# Substitutions in a minibinder against a Bacillaceae SHSP domain-containing protein

Target, an SHSP domain-containing protein from Bacillaceae: MGRNSEDNPFKEMEKWLEHFFLDPLTSYLDQSAFRIDIFETDAEYIVEALLTDYTAAMLSVILNGHELIIRAEKDKETVSREVDFPFLLTDKQVTSRFSCGILEIFISKTSKGSGKDRRVPIQ

Starting binder: SSIRERIARLAPSFRRIMREYGPGSSDEEVAAALRRALRDAELDNLSPSRFLRMLPALKYFIALYKASQ

Here is the predicted structure of the unmutated complex.
């Protein structure tokens, strides 16, 4: 453990890039189904799915208790990803839009939903 | 090409950006450089949210490199 490792910004950057791209579970699901990223703002959670080879009619966004389910159907193939939240999604206002191959799902931290399992319309 | 090979191609571009930009560089300039680097490495298929995570990280590394000089 040398001073060069602690003072070498390039090595820190290279380690960060590997971690960012090579998380084994995320990399596997991103390659075998479709890529998802999740981030949080002060007002909402945002789930983004990269679905460049799909149209909105091929997609379903489903809330089932604590689970967000994204399904994509094309021809005779179906791929899906599930995201579990530590709270009931059904109690939150959730909206969705699809544009330019990107599905965005907005989960409000403050606005109430119906409390029911449901399919979220995609705008 | 494999994901590891693409990361290996991205690293030199990040090094160049870290040397050529500074903490005073505009977000637009750094974002444009990042988009070019990702495209050249065949890693430009990122979600918007992953791109938005990379941009602050790249700015952090720009500042870290300048501080190390």
């Amino acid at each position: 453990m040398g001073r060069n490792s602690e003072d070498n910004p390039f090595k820190e950057m290279e380690k960060w890039l590997e971690h960012f791209f090579l998380d084994p579970l995320t990399s596997y699901l991103d390659q075998s189904a479709f890529r998802i990223d999740i981030f949080e703002t002060d007002a909402e959670y945002i789930v983004e799915a990269l679905l460049t080879d799909y149209t909105a009619a091929m997609l379903s966004v489903i809330l089932n208790g604590h689970e967000l389910i994204i399904r994509a159907e094309k021809d005779k193939e179906t791929v899906s990803r599930e995201v579990d939240f530590p709270f009931l999604l059904t109690d939150k206002q959730v909206t969705s839009r699809f544009s330019c191959g990107i599905l965005e799902i907005f989960i409000s931290k403050t606005s109430k939903g119906s409390g029911k399992d449901r399919r979220v319309p995609i705008q | 090409s494999s994901i590891r090979e693409r990361i290996a191609r991205l690293a030199p571009s990040f090094r160049r950006i870290m040397r050529e930009y500074g903490p005073g560089s505009s977000d637009e300039e750094v974002a444009a450089a990042l988009r070019r680097a990702l495209r050249d490495a065949e890693l430009d298929n990122l979600s918007p949210s992953r791109f938005l995570r990379m941009l602050p990280a790249l700015k952090y590394f720009i500042a870290l490199y300048k501080a190390s000089q």

All structures and binding changes described here were predicted by computer, not measured.

## Met54 to Val

Met54, in the binder's third helix, lay against the target's Trp16, Phe20 and Phe21. With Val there, predicted binding was about the same, and the starting design was kept. Val no longer reached Phe21 but still met Trp16 and Phe20, which apparently sufficed.

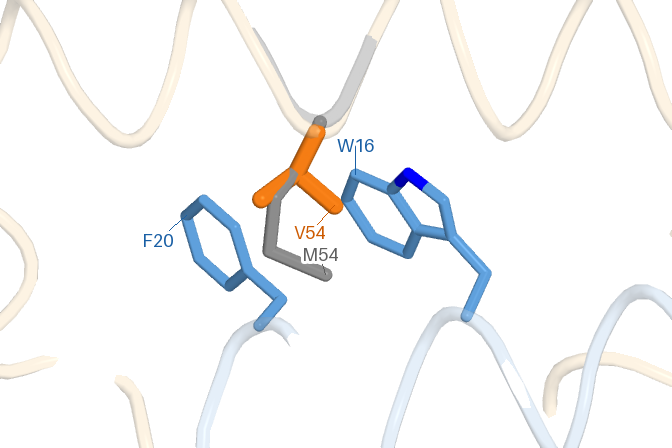
Met54 to Val near the target's Trp16 and Phe20, with the old side chain gray, the new one orange and target residues blue. The close-ups each come from a single predicted structure, whose polar contacts are dashed; the description keeps to bonds found in a majority of the models.

## Arg4 to Tyr, Arg53 to Ile, Met54 to Val and Pro56 to Phe

In the binder's first helix, Arg4 formed a salt bridge with the target's Glu18. In the third, Arg53 leaned on the target's Phe20, Met54 sat as before, and Pro56 made no lasting contact. Once these substitutions were introduced, the binder was predicted to bind more tightly, and this became the best design so far.

Tyr4 met the target's Leu22, Ile53 nestled among its Trp16, Phe20, Ile38 and Val83, and Phe56 reached its Ile38 and Tyr45. The binder's Ser47 also gained a hydrogen bond to the target's Asp30, and Lys59 a salt bridge to its Glu40. Extending hydrophobic contact onto the target's strands probably helped, though no single substitution could be credited.

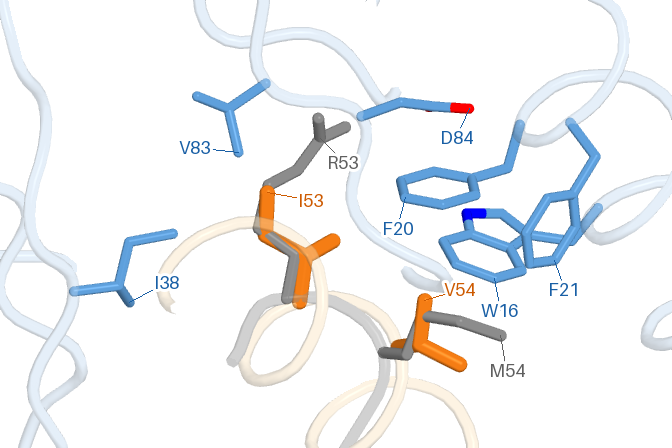
Arg53 to Ile and Met54 to Val near the target's Trp16, Phe20, Phe21, Ile38, Val83 and Asp84.

## Met18 to Leu, Phe56 to Lys and Lys59 to Arg

The binder's Met18, in the first helix, touched the target's Pro9, Phe10 and Met13; Phe56 and Lys59 held their new contacts. Introduced into the best design so far, these substitutions produced a predicted loss of binding and were dropped. No reliable pose emerged, so I can only suspect that a charged Lys suited the target's Ile38 and Tyr45 poorly.

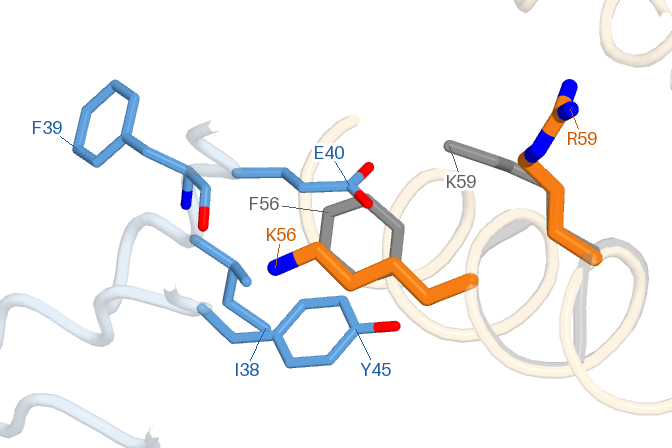
Phe56 to Lys and Lys59 to Arg, laid onto the earlier pose near the target's Ile38, Phe39, Glu40 and Tyr45.

## Arg15 to Gln, Arg50 to Thr and Phe56 to Leu

The binder's Arg15, in the first helix, rested on the target's Phe10 and paired with its Glu14. Arg50, in the third, touched the target's Asp30 and Phe20, hydrogen bonding to the latter's backbone, while Phe56 covered its Ile38 and Tyr45. The substitutions left the binder about equally potent in the prediction and were not kept.

Gln15 and Thr50 hydrogen bonded to the target's Glu14 and Asp30, respectively. Leu56 lost the target's Ile38, but the binder's Leu52 picked it up, which may have compensated.

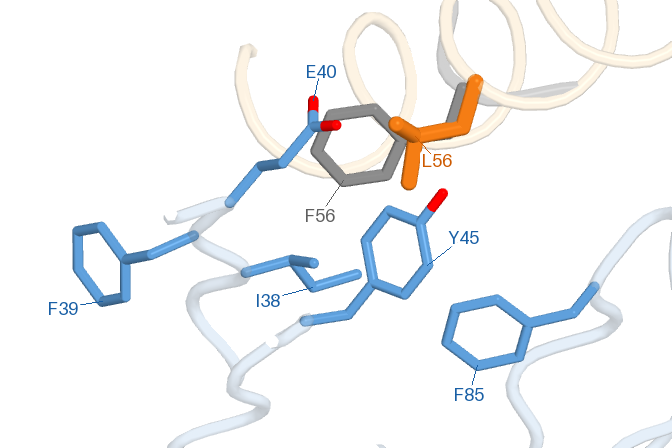
Phe56 to Leu near the target's Ile38, Phe39, Glu40, Tyr45 and Phe85.

## Tyr4 to Phe, Leu52 to Phe, Ala57 to Val and Leu64 to Ile

The binder's Tyr4 touched the target's Leu22. Along the third helix, Leu52 grazed the target's Ile38, Ala57 met its Trp16 and Pro86, and Leu64 its Pro9. This mutant showed essentially unchanged predicted binding and was set aside. Phe52 brushed the target's Asp37 instead, and the other new residues kept their partners, as one might expect of conservative swaps.

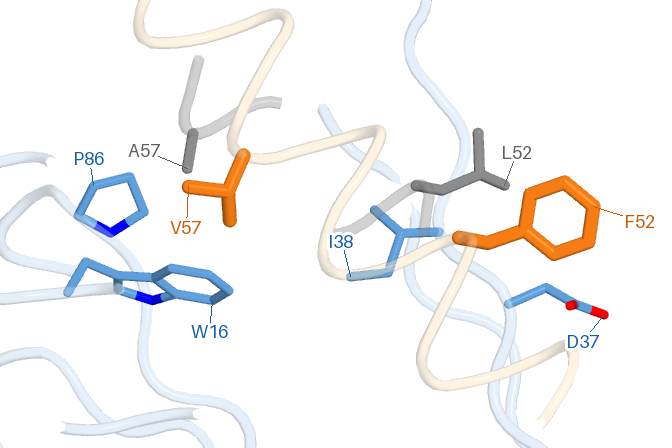
Ala57 to Val and Leu52 to Phe near the target's Trp16, Asp37, Ile38 and Pro86.

## Pro12 to Glu, Gly22 to Glu and Leu52 to Gln

Neither Pro12, in the binder's first helix, nor Gly22, in a loop, had a lasting contact, and Leu52 only skimmed the target's Ile38. The result was much better predicted binding and a new best design so far.

Neither Glu engaged the target, and Gln52 only brushed its Ile36, Asp37 and Ile38. The binder's Ala11 gained the target's Met13, and Ile53 its Ile36. These contacts hardly explain so large a gain; removing a proline may have steadied the first helix.

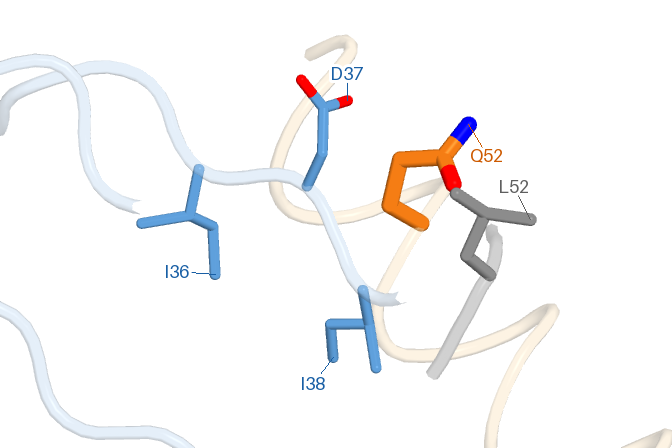
Leu52 to Gln near the target's Ile36, Asp37 and Ile38.

## Glu42 to Gly

Glu42 sat in a binder loop without a stable target partner. The Gly mutant was predicted to bind about as well and was not kept. Gly made no lasting contact either, so the interface probably had little at stake.

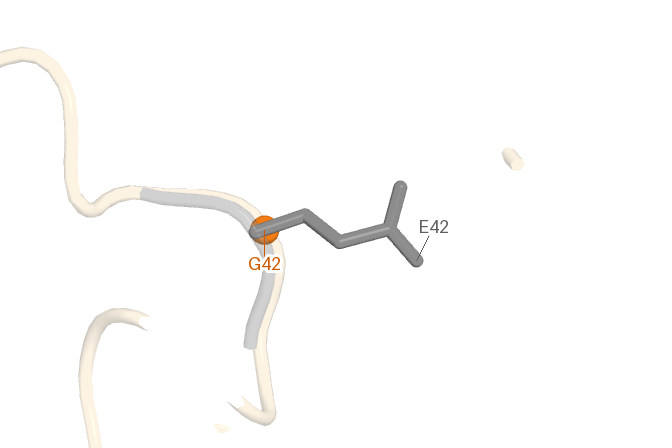
Glu42 to Gly, with no target residue close enough to draw.

## Ser68 to Met

Ser68, at the end of the binder's third helix, touched the target's Pro9. Once Met was introduced, the modelled binder became tighter, making this the best design so far. The partner was still Pro9, whose nonpolar ring was probably better covered by a long, flexible, hydrophobic side chain than by a small hydroxyl.

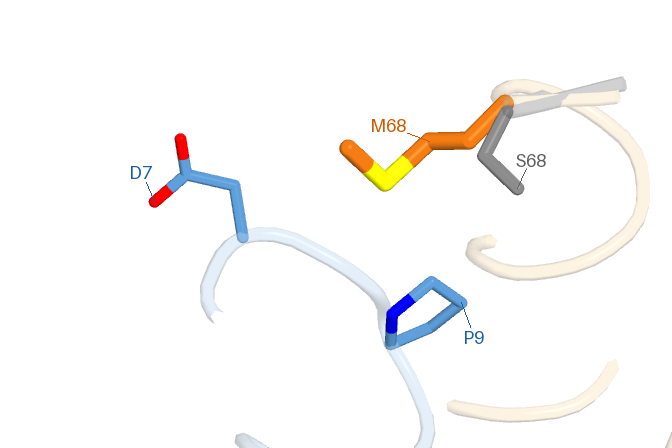
Ser68 to Met near the target's Asp7 and Pro9.

## Leu38 to Tyr, Arg50 to Glu and Gln52 to Trp

Leu38, in the binder's second helix, grazed the target's Phe21. Arg50 lay against the target's Phe20, Ser27 and Asp30, and Gln52 skirted its Ile36 to Ile38 stretch. Together the substitutions produced a large predicted loss and were discarded. There was no trustworthy pose to inspect. Glu50 may have been repelled by the target's Asp30, or the bulky aromatics may not have fitted.

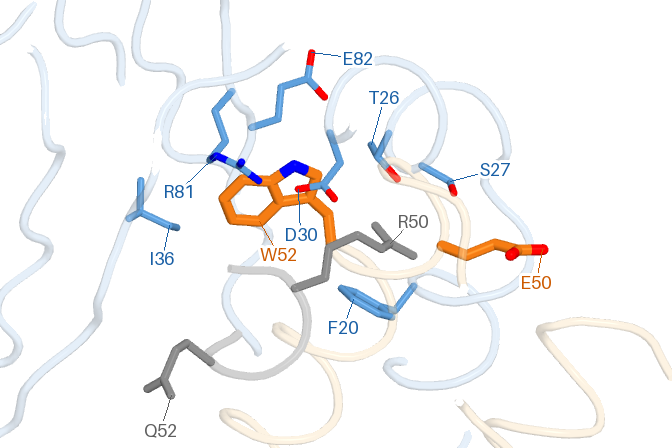
Arg50 to Glu and Gln52 to Trp, laid onto the earlier pose near the target's Phe20, Thr26, Ser27, Asp30, Ile36, Arg81 and Glu82.

## Arg15 to Trp, Phe56 to Val and Tyr65 to Phe

The binder's Arg15 held the target's Phe10 and Glu14, and Tyr65, in the third helix, its Pro9 and Phe10. Phe56 by now contacted the target's Ile38, Tyr45, Phe85, Pro86 and Phe87. The substitutions rendered the binder far less potent in the prediction and were dropped. The pose was again uncertain, but Trp cannot form a salt bridge, and Val was probably too short to replace the ring.

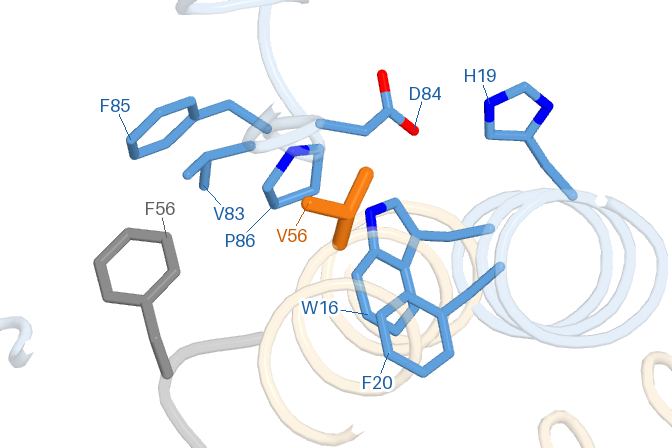
Phe56 to Val, laid onto the earlier pose near the target's Trp16, His19, Phe20, Val83, Asp84, Phe85 and Pro86.

## Phe14 to Asn, Leu43 to Ile, Phe56 to Leu and Tyr60 to Asn

Phe14, in the binder's first helix, met the target's Met13 and Leu17, and Leu43, in a loop, its Phe21. Phe56 and its helical neighbor Tyr60 shared the target's Pro86 and Phe87. This mutant showed sharply reduced predicted binding and was not kept.

Ile43 retained its partner, but Asn14 lost the target's Leu17, Asn60 lost its Phe87, and Leu56 kept only Tyr45 and Pro86. Since Leu56 had been tolerated in an earlier combination, the polar Asn residues on hydrophobic surfaces may have contributed much of the loss.

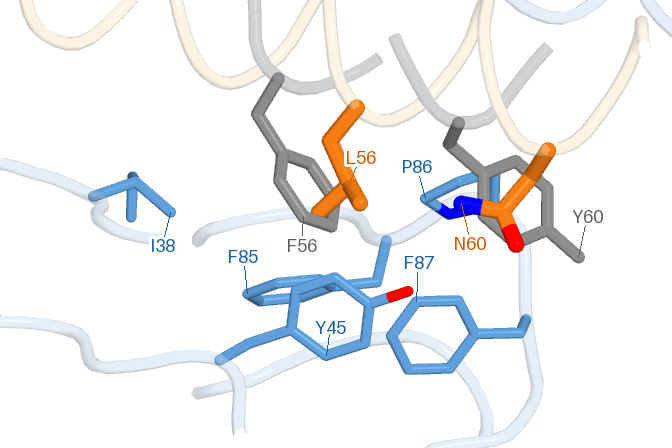
Phe56 to Leu and Tyr60 to Asn near the target's Ile38, Tyr45, Phe85, Pro86 and Phe87.

## Tyr4 to Met, Ile7 to Val, Leu46 to Gly and Ile53 to Val

The binder's Tyr4 and Ile7 both touched the target's Leu22, with Ile7 also meeting its Leu17, Glu18 and Phe21. Leu46, in a loop, grazed the target's Phe20 and Phe21, and Ile53 contacted its Trp16, Phe20, Ile36 and Val83. The upshot was far poorer predicted binding, and the mutant was dropped.

Met4 still reached the target's Leu22, but Val7 did not; Gly46 lost contact, and Val53 fell short of the target's Ile36. The smaller side chains probably loosened the packing.

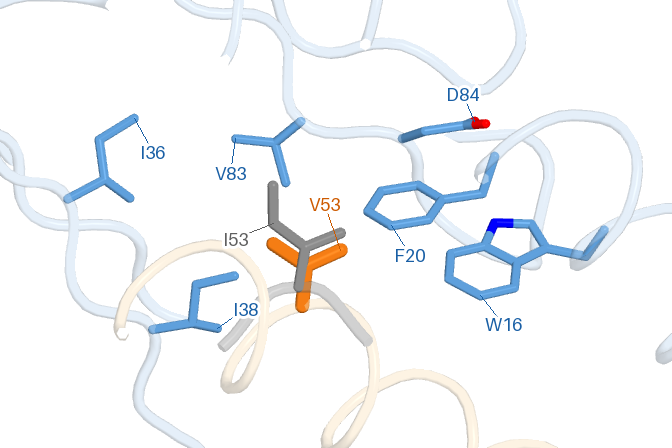
Ile53 to Val near the target's Trp16, Phe20, Ile36, Ile38, Val83 and Asp84.

## Phe56 to Thr

The binder's Phe56 spanned the target's Ile38, Tyr45 and the loop from Phe85 to Phe87. With Thr alone, predicted binding fell, so Phe stayed. Thr kept the target's Ile38, Tyr45 and Phe85 but lost Pro86 and Phe87, suggesting that this broad patch favored a large nonpolar side chain.

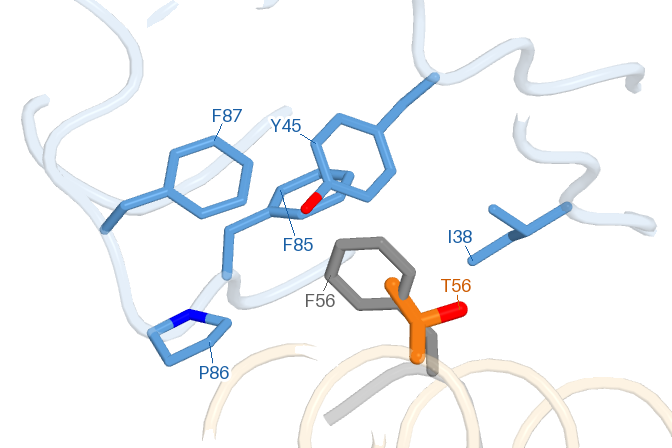
Phe56 to Thr near the target's Ile38, Tyr45, Phe85, Pro86 and Phe87.

## Ile53 to Val

The binder's Ile53 bridged the target's helical Trp16 and Phe20 and its strand residues Ile36 and Val83. Once Val alone was introduced, the binder was predicted to be far weaker, and Ile was retained. Only the Ile36 contact disappeared. One methyl group apparently completed a snug fit, and its removal could account for much of the loss in the earlier combination carrying Val53.

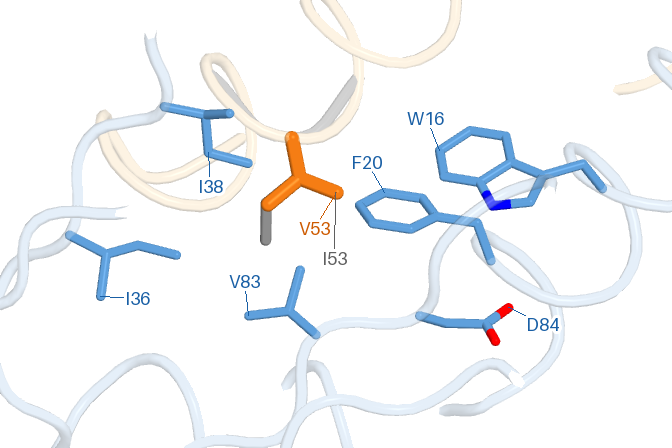
Ile53 to Val near the target's Trp16, Phe20, Ile36, Ile38, Val83 and Asp84.

## Tyr4 to Val, Leu46 to Glu and Phe56 to Leu

The binder's Tyr4 rested on the target's Leu22, Leu46 skimmed its Phe20 and Phe21, and Phe56 covered the patch around its Tyr45. These substitutions produced a large loss in modelled binding and were discarded.

Val4 and Glu46 made no lasting contact, and Leu56 kept only the target's Tyr45. The binder's Ile7, Leu10 and Ala11 also lost partners, so weakened packing along the first helix may have compounded the loss at position 56.

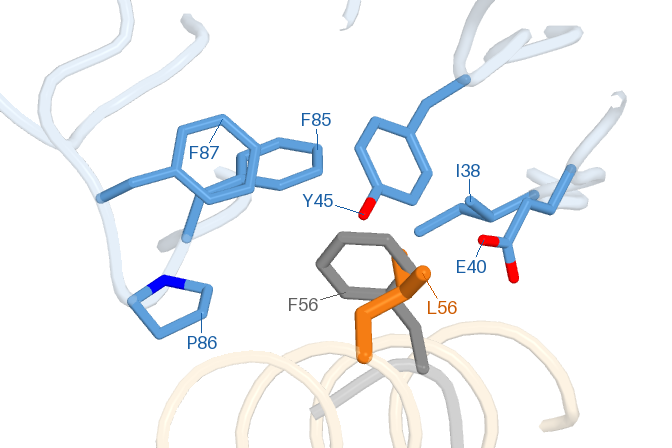
Phe56 to Leu near the target's Ile38, Glu40, Tyr45, Phe85, Pro86 and Phe87.

## Tyr4 to Arg, Glu12 to Arg and Phe56 to Gln

The binder's Tyr4 and Phe56 sat as before, on the target's Leu22 and around its Tyr45, while Glu12 had no regular partner. The substitutions left the binder much less potent in the prediction and were not kept.

The pose shifted. Arg4 only brushed the target's Leu22, and neither Arg12 nor Gln56 held a contact. Hydrogen bonds from the binder's Ser47 to the target's Asp30 and from Ser49 to its Ile36 backbone vanished. Losing both aromatic anchors may have let the binder slip.

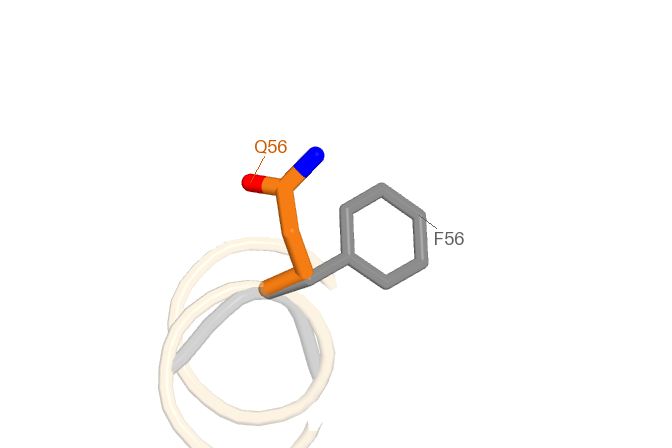
Phe56 to Gln, with the old binder laid onto the new pose and no target residue close enough to draw.

## Arg15 to Ile

The binder's Arg15 lay on the target's Phe10 and formed a salt bridge with its Glu14. The Ile mutant showed reduced predicted binding, so Arg stayed. Ile kept the target's Phe10 and added Met13, but offered Glu14 nothing. A polar partner for Glu14 seemed to matter, consistent with the earlier neutral mutant in which Gln15 hydrogen bonded to it.

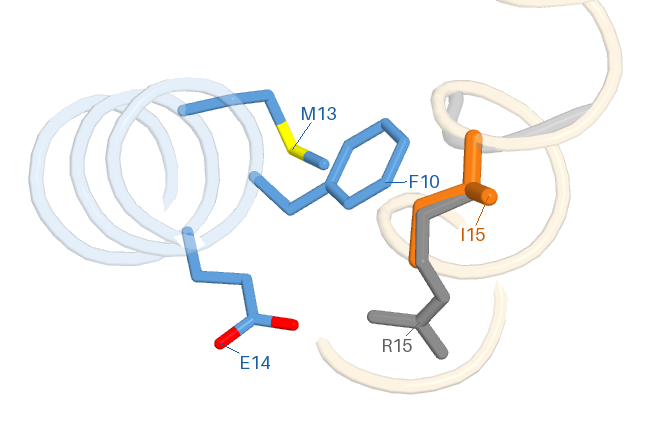
Arg15 to Ile near the target's Phe10, Met13 and Glu14.

## The final design and what the target favored

The best design overall carried Arg4 to Tyr, Pro12 to Glu, Gly22 to Glu, Leu52 to Gln, Arg53 to Ile, Met54 to Val, Pro56 to Phe and Ser68 to Met. It was predicted to bind far better than the start, with a confidently modelled interface.

Final binder: SSIYERIARLAESFRRIMREYEPGSSDEEVAAALRRALRDAELDNLSPSRFQIVLFALKYFIALYKAMQ

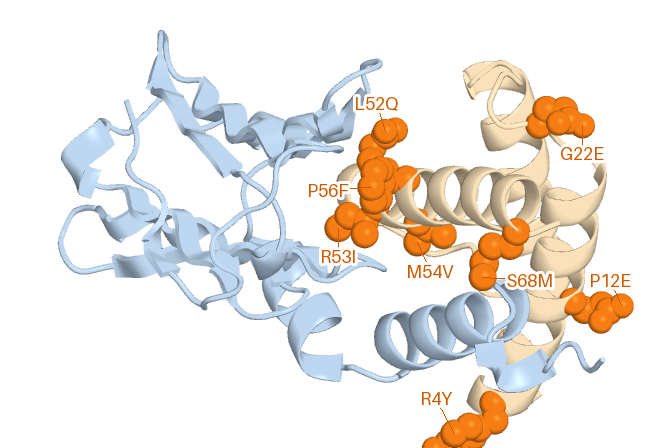
The final complex, with the target pale blue, the binder pale orange and side chains that differ from the start as orange spheres.

The predictions favored broad hydrophobic coverage of the target's helical face, from Pro9 to Leu22, extended onto its strands and the Phe85 loop. Single substitutions gave the clearest preferences in the binder: Ile at 53 to reach the target's Ile36, a large nonpolar residue such as Phe at 56, Met at 68 over the target's Pro9, and a polar partner such as Arg at 15 for its Glu14.

Less directly, the predictions supported an aromatic at binder position 4, Ile at 7, aromatics at 14 and 60, and Arg or a hydrogen bond donor at 50 near the target's Asp30. Glu12, Glu22 and Gln52 helped as a group, for uncertain reasons. The predictions disfavored shortening Ile53, putting small or polar residues on the hydrophobic patches and, more tentatively, placing an acid beside the target's Asp30.